# Editing an antibody Fv against Sulfurisphaera tokodaii GlmS

The starting design is an antibody Fv that finds no well-defined position on its target, a sequence from glutamine--fructose-6-phosphate aminotransferase (GlmS) of Sulfurisphaera tokodaii. All structures and binding effects described here are computed, not measured.

Target: VIEEIKNAERVIVIGAGTSYHAGLYFSIELNRLGINSLPVIASEYYNVRSKKGDLVFAISQSGETIDVLQGIRMMRNSGAKIISLTNVIESAIARESDYKIYMRAGPEIGVAATKTFTTQLASILFILSVLKKENLKKMEK

Starting design: VH: QLQLQESGPGLVKPSETLTLTCTVSGGSISSSSYYWVWIRQPPGKGLEWIGSISYSGSTYYNPSLKSRVTVSVDTSKNQFSLKLNSVAATDTALYYCARGLYGDLYGAFDIWGQGTLVTVSS VL: QSALTQPASVSGSPGQSITISCTGTSSDVGSYNLVSWYQQHPGKAPELMIYEVSNRPSGVSDRFSGSKSGNTASLTISGLQAEDEADYYCSSYTSISTWVFGGGTKLTVL

Computed backbone of the complex, before any changes:
Amino acid sequence: VIEEIKNAERVIVIGAGTSYHAGLYFSIELNRLGINSLPVIASEYYNVRSKKGDLVFAISQSGETIDVLQGIRMMRNSGAKIISLTNVIESAIARESDYKIYMRAGPEIGVAATKTFTTQLASILFILSVLKKENLKKMEK
Amino acid sequence: QLQLQESGPGLVKPSETLTLTCTVSGGSISSSSYYWVWIRQPPGKGLEWIGSISYSGSTYYNPSLKSRVTVSVDTSKNQFSLKLNSVAATDTALYYCARGLYGDLYGAFDIWGQGTLVTVSS
Amino acid sequence: QSALTQPASVSGSPGQSITISCTGTSSDVGSYNLVSWYQQHPGKAPELMIYEVSNRPSGVSDRFSGSKSGNTASLTISGLQAEDEADYYCSSYTSISTWVFGGGTKLTVL
Repeated sequence: VIEEIKNAERVIVIGAGTSYHAGLYFSIELNRLGINSLPVIASEYYNVRSKKGDLVFAISQSGETIDVLQGIRMMRNSGAKIISLTNVIESAIARESDYKIYMRAGPEIGVAATKTFTTQLASILFILSVLKKENLKKMEK
Repeated sequence: QLQLQESGPGLVKPSETLTLTCTVSGGSISSSSYYWVWIRQPPGKGLEWIGSISYSGSTYYNPSLKSRVTVSVDTSKNQFSLKLNSVAATDTALYYCARGLYGDLYGAFDIWGQGTLVTVSS
Repeated sequence: QSALTQPASVSGSPGQSITISCTGTSSDVGSYNLVSWYQQHPGKAPELMIYEVSNRPSGVSDRFSGSKSGNTASLTISGLQAEDEADYYCSSYTSISTWVFGGGTKLTVL
């Protein structure tokens, strides 16, 4: 997964609701590391033209977020590779992704997804920490 | 806490346009965690999803109604609306607005209005 | 797209467990973990009881549980009580980006 992010011509980060905000943070930090990135609100996926060389990072705790699923289908059909960040192994988004990262969120209590958002951020921070370490090693060479 | 209230005419003549408004109180219609939904129930019958609109303005409609239905949002009034064109007697129903879970908890209508009865009659 | 099939009625005695089925197709219930269940008492709006197949919203009794196998989702009510007497509807997302409801099941508590 880290190598796919590093080698992508552009990292498109797609999410809905609070997942969009987690993706926005990820995209901002990727750009600070010199990785070209575009955050996308899932319901506006049709405004984004993807091509071979793009990597789509799809964020959905349930793996069933409809606008994310439609967005990754369109972008994959245009040649992009798909990484999913989900909490459900057999979900639709996970099944249709080339690479899969699974969150380890505990059970949700009620309909407010506070634990889910925190787990998304933790996963993103981990990915960023690995990328930052590799970026620092390159500068040392 | 968050409440939904339908408003609109109780009686509409055949071939006219039905317009209903749902007012959201105790929360924001612009929240990225939710989308907004219209559902109806003919007297003595089951529930029928009409359509929905996301916080960003994307719309989704029941194919059987798509040619006649428009759902819109007015963020300045914290309201969303249903427009159903060319109504007939078969459009007589109790109309509900509802809040849908969006994003990471997608898939459910967790808060409903009380419903407003619309009768289509000459 | 097909409607979701529910039994027209089910009945049970207080304290028993009952199960209401919701049968769809591979294009809805079978493909997505987006099944919800709603309880509707006479003259009242529906209330969400189960979402995403098996999750309960805050405030819903743990006597209500949901499951899915293949194209069929199930709502189980344990420890049946008189106030459980109501109409129950399932819903599912479909492959054409729509929502469909089942026809409803009238639960009678004997």

Numbering is sequential along each chain. Binder residues are marked heavy or light, and all others belong to the target. Each variant is made from the template, the best design so far.

## Heavy S54Y and D104E, light S97Y

These edits leave predicted binding as poor as at the start. They add aromatic rings to CDR-H2 and CDR-L3 and lengthen an acid in CDR-H3, but neither design docks reliably enough for contacts to be assigned.

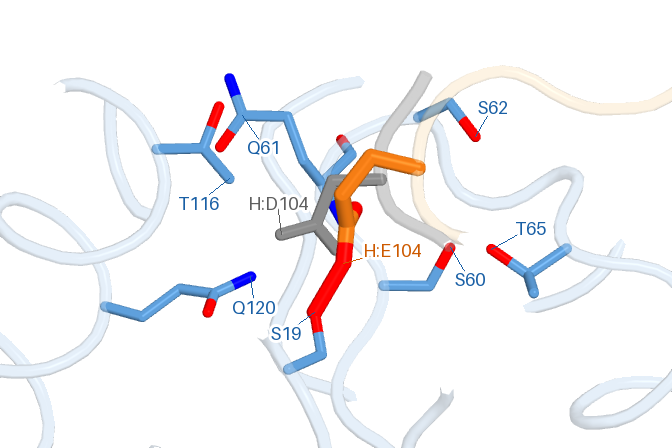
Heavy D104E near target S19, S60 and T65, with the old side chain gray, the new one orange and target residues blue. The close-ups each come from a single predicted structure, whose polar contacts are dashed; a bond that most other predictions lack is treated as absent in the text.

## Heavy S32R, S58R and Y106G, light S97Y

This combination brings no predicted gain. Replacing serines with larger side chains and removing a ring from CDR-H3 still leaves the placement uncertain.

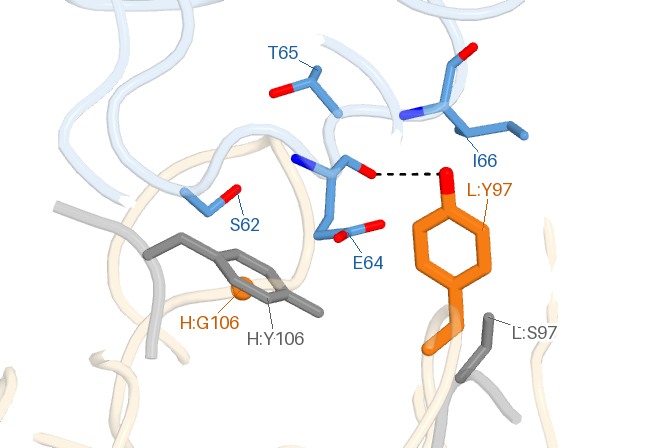
Light S97Y and heavy Y106G near target S62, E64 and I66, with the old binder laid onto the new pose.

## Heavy L101F and G107S

Predicted binding stays equally poor with this pair. Both edits add bulk to CDR-H3, and no defined interface emerges.

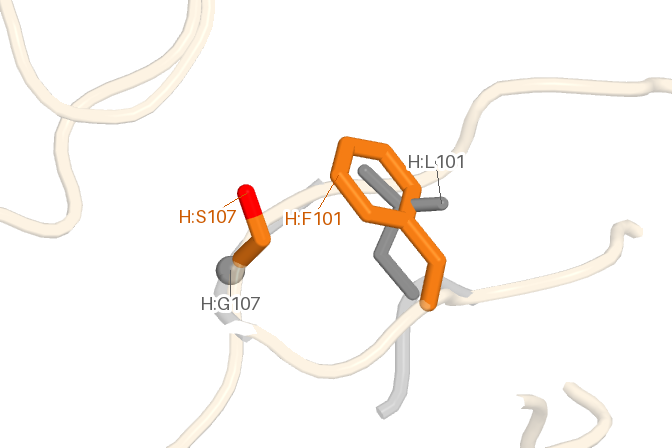
Heavy L101F and G107S, with the old binder overlaid on the new pose and no target residue close enough to draw.

## Heavy D104Q

Exchanging this acid for a neutral amide leaves predicted binding no better. The Fv remains unsettled, and the starting design is still the template.

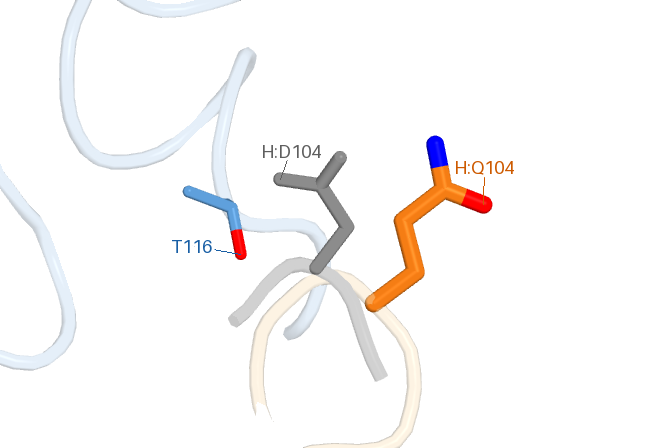
Heavy D104Q near target T116, with the old binder overlaid on the new pose.

## Heavy S32R, S54Y and Y106G, light I96D

Together these edits are predicted to boost binding, and the variant becomes the template. The Fv now takes a defined position. Heavy R32 in CDR-H1 lies against H21 and hydrogen-bonds to it, heavy Y54 grazes G17 and S43, and heavy G106 brushes S62. Light D96 has no lasting contact.

Removing the ring at heavy 106 may let CDR-H3 approach the target. However, each heavy edit also appears in an earlier variant that does not dock reliably, so the credit goes to the combination.

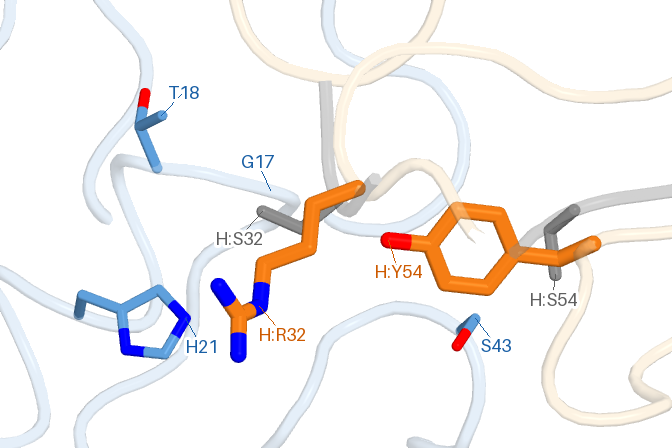
Heavy S32R and S54Y near target G17, H21 and S43.

## Heavy S58R and L105S, light S97Y

The result is a large predicted gain, and all three edits are carried forward. Heavy S58 in CDR-H2 hydrogen-bonds to the S43 backbone, whereas the longer arginine rests against S43 and Y46 and forms a salt bridge with D67. Light S97Y trades a hydrogen bond to Q70 for one to D67 and lays its ring across I66, D67 and Q70. Heavy L105S gives up contact with V111 and A113.

The Fv shifts: heavy D104 gains hydrogen bonds to S60, S62 and T65, while heavy R32 leaves H21 and heavy Y60 loses its bond to D67. A closer fit along S60 to Q70 plausibly outweighs the losses, though no edit is isolated.

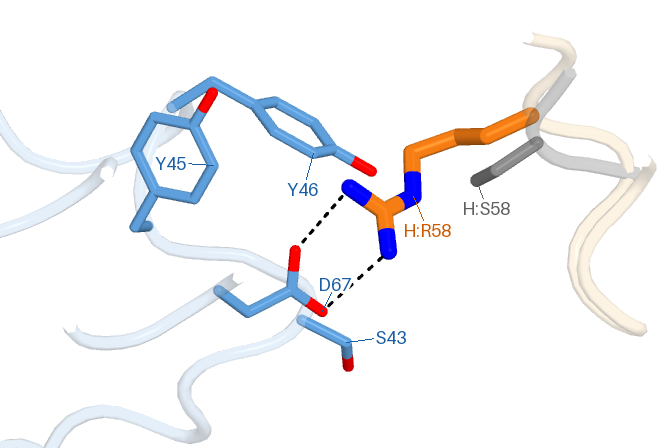
Heavy S58R near target S43, Y46 and D67, with the old binder overlaid on the new pose.

## Heavy R32V and Y54T, light S31E, L34K and W99F

Predicted binding is far weaker, so the template stays. In it, light L34 and W99 cover the hydrophobic I66, heavy Y54 rests on S43, heavy R32 skims I41, and the light S31 backbone bonds to R95. The variant has no reliable placement. Putting a charge and a smaller ring beside I66 may be responsible, but the other edits could contribute.

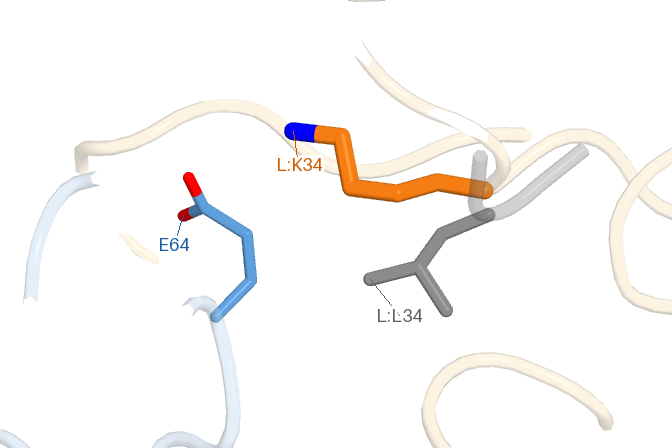
Light L34K near target E64, with the old binder overlaid on the new pose.

## Heavy Y102R and D104H, light N33F and L34K

This set produces a large predicted loss and is discarded. In the template, heavy Y102 hydrogen-bonds to D67, heavy D104 to the S60 to T65 segment, and light N33 to E64. The variant no longer docks consistently. Histidine probably cannot replace an aspartate among hydroxyl and backbone donors, and phenylalanine lacks asparagine's polar amide. Light L34K recurs from the previous loss, which makes it a suspect without isolating it.

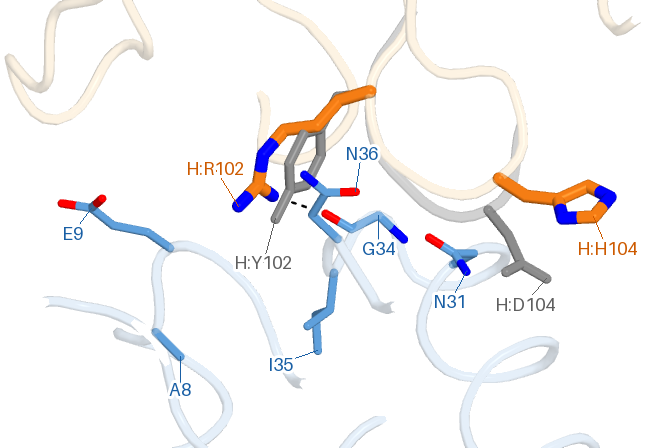
Heavy D104H and Y102R near target E9, N31 and N36, with the old binder overlaid on the new pose.

## Heavy S52N, G100T, L101D and G107S, light E52K

Predicted binding is stronger, and this variant becomes the template. None of the replaced residues has a persistent target contact. After the edits, heavy S107 sits against I66 and light K52 in CDR-L2 just reaches S62, while the rest still make no stable contact.

Elsewhere, heavy R32 engages I41 and S43, and heavy Y35 gains a hydrogen bond to D67. The heavy R58 salt bridge is lost, as are hydrogen bonds from heavy Y102 to D67 and heavy D104 to S60. Better coverage of I66 or a reshaped CDR-H3 could explain the gain, although heavy G107S does not help the starting design when paired with heavy L101F.

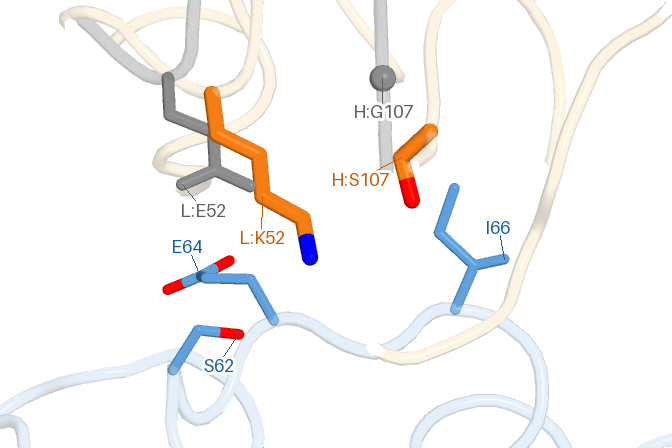
Heavy G107S and light E52K near target S62, E64 and I66.

## Heavy Y60H

This CDR-H2 edit leaves predicted binding about the same and is not kept. Tyrosine hydrogen-bonds to Y45 and Q70, whereas histidine bonds to Y46, with mixed gains and losses elsewhere. Either polar ring appears to suit the position.

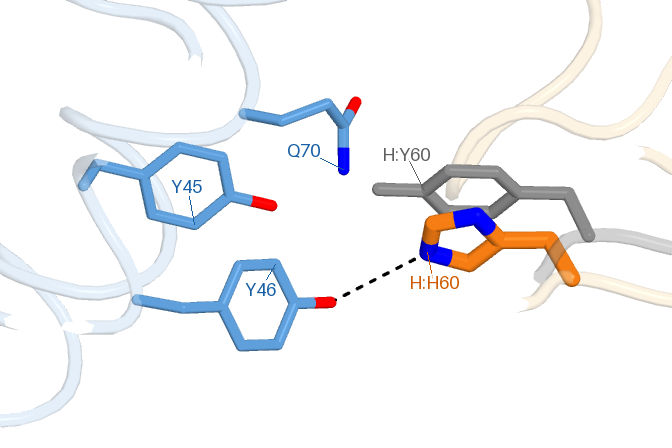
Heavy Y60H near target Y45, Y46 and Q70.

## Heavy S33T, light S95G

Predicted binding hardly moves, and the template is retained. Heavy 33 makes no lasting contact as serine or threonine. Light S95 only brushes R73, and glycine similarly skims Q70 and R73, suggesting that both positions are peripheral.

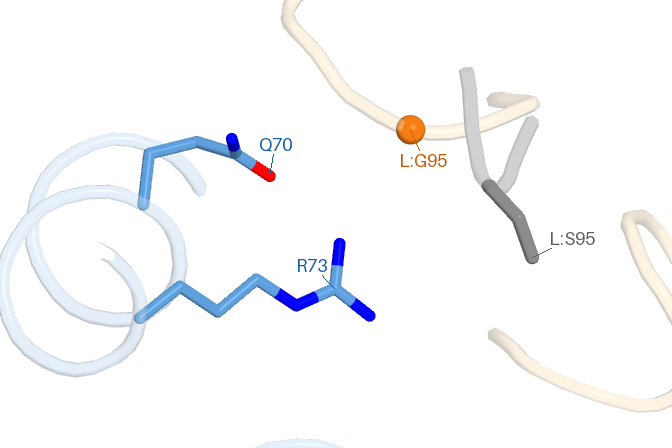
Light S95G near target Q70 and R73.

## Heavy N52H, light N33K

The pair is predicted to diminish binding sharply and is dropped. Heavy N52 has no stable target contact, but light N33 in CDR-L1 fits against E64 and hydrogen-bonds to it through its own backbone. The variant loses its defined position. Although lysine might seem a good partner for glutamate, its length may disrupt this close fit.

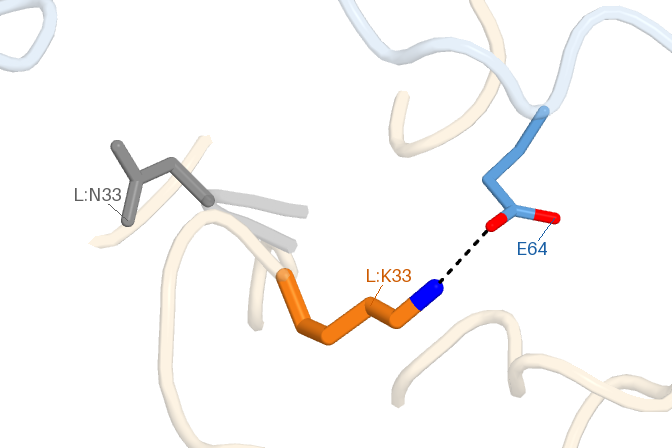
Light N33K near target E64, with the old binder overlaid on the new pose.

## Heavy N52H, light S31Y

Here predicted binding is essentially unchanged, and the template stays. Light Y31 preserves the backbone hydrogen bond to R95, leans on that residue and bonds to E96, yet these added contacts bring no clear benefit. Heavy H52 makes no lasting contact. Its tolerance here points to light N33K as the likely cause of the preceding loss.

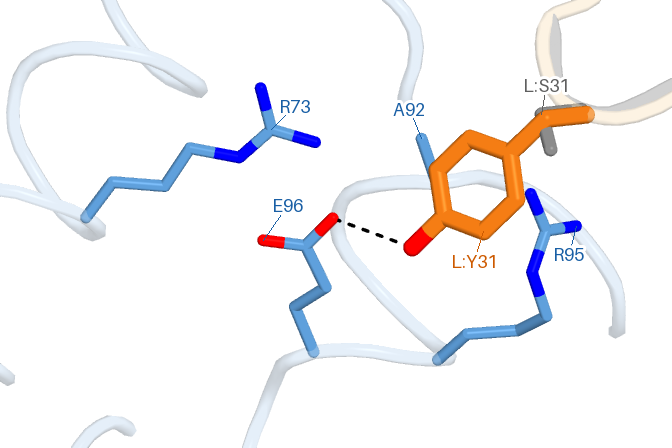
Light S31Y near target R73, A92, R95 and E96.

## Heavy A108Y, light S95G and D96S

These edits give neither a clear predicted gain nor a loss and are not adopted. Heavy 108 does not engage the target even as tyrosine. Light G95 grazes R73 as serine does, and light S96 adds only a glancing contact with Q70, consistent with minor roles for these positions.

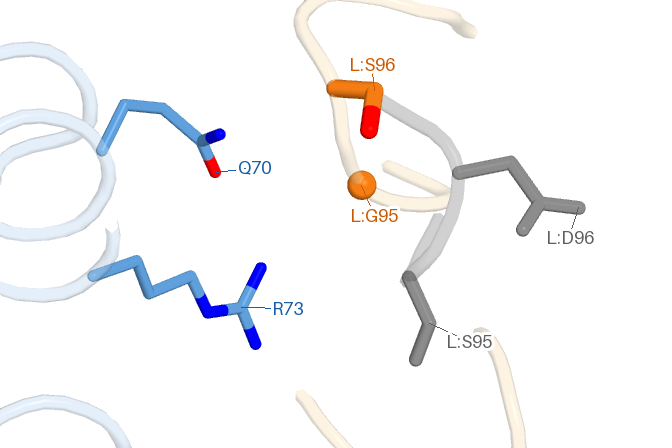
Light S95G and D96S near target Q70 and R73.

## The final design and what the target favors

The best design is the template established by heavy S52N, G100T, L101D and G107S with light E52K. It also inherits heavy S32R, S54Y, S58R, L105S and Y106G, and light I96D and S97Y. Its predicted binding is far stronger than at the start, and its interface is modelled with moderate confidence.

Final design: VH: QLQLQESGPGLVKPSETLTLTCTVSGGSISSRSYYWVWIRQPPGKGLEWIGNIYYSGRTYYNPSLKSRVTVSVDTSKNQFSLKLNSVAATDTALYYCARTDYGDSGSAFDIWGQGTLVTVSS VL: QSALTQPASVSGSPGQSITISCTGTSSDVGSYNLVSWYQQHPGKAPELMIYKVSNRPSGVSDRFSGSKSGNTASLTISGLQAEDEADYYCSSYTSDYTWVFGGGTKLTVL

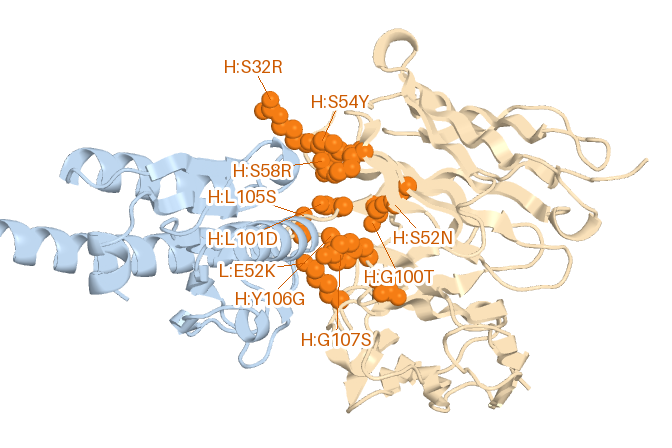
The final complex, with the target pale blue, the binder pale orange and side chains that differ from the start as orange spheres.

The predictions favor a binder that surrounds I66 with uncharged, mostly aromatic or aliphatic side chains, here light L34, Y93 and W99 and heavy Y102 and S107. Polar partners border this patch: heavy Y35 and the heavy Y102 backbone bond to D67, heavy D104 to S19 and T65, and the compact light N33 fits against E64.

On one flank, the basic heavy R32 pairs with E44, while heavy Y54 and R58 bond to S43. On the other, the tyrosines light Y32 and Y97 cover L69, Q70 and R73. Heavy 60 accepts tyrosine or histidine, and heavy 33, 52 and 108 and light 31, 95 and 96 tolerate the edits tried on the final template without predicted gain.

The predictions disfavor lysine at light 33 or 34 despite the nearby E64, along with edit sets that disturb the cover over I66 or replace heavy Y102 and D104 once they are engaged. Because these losses come from combined edits, the blame on any single residue remains an inference.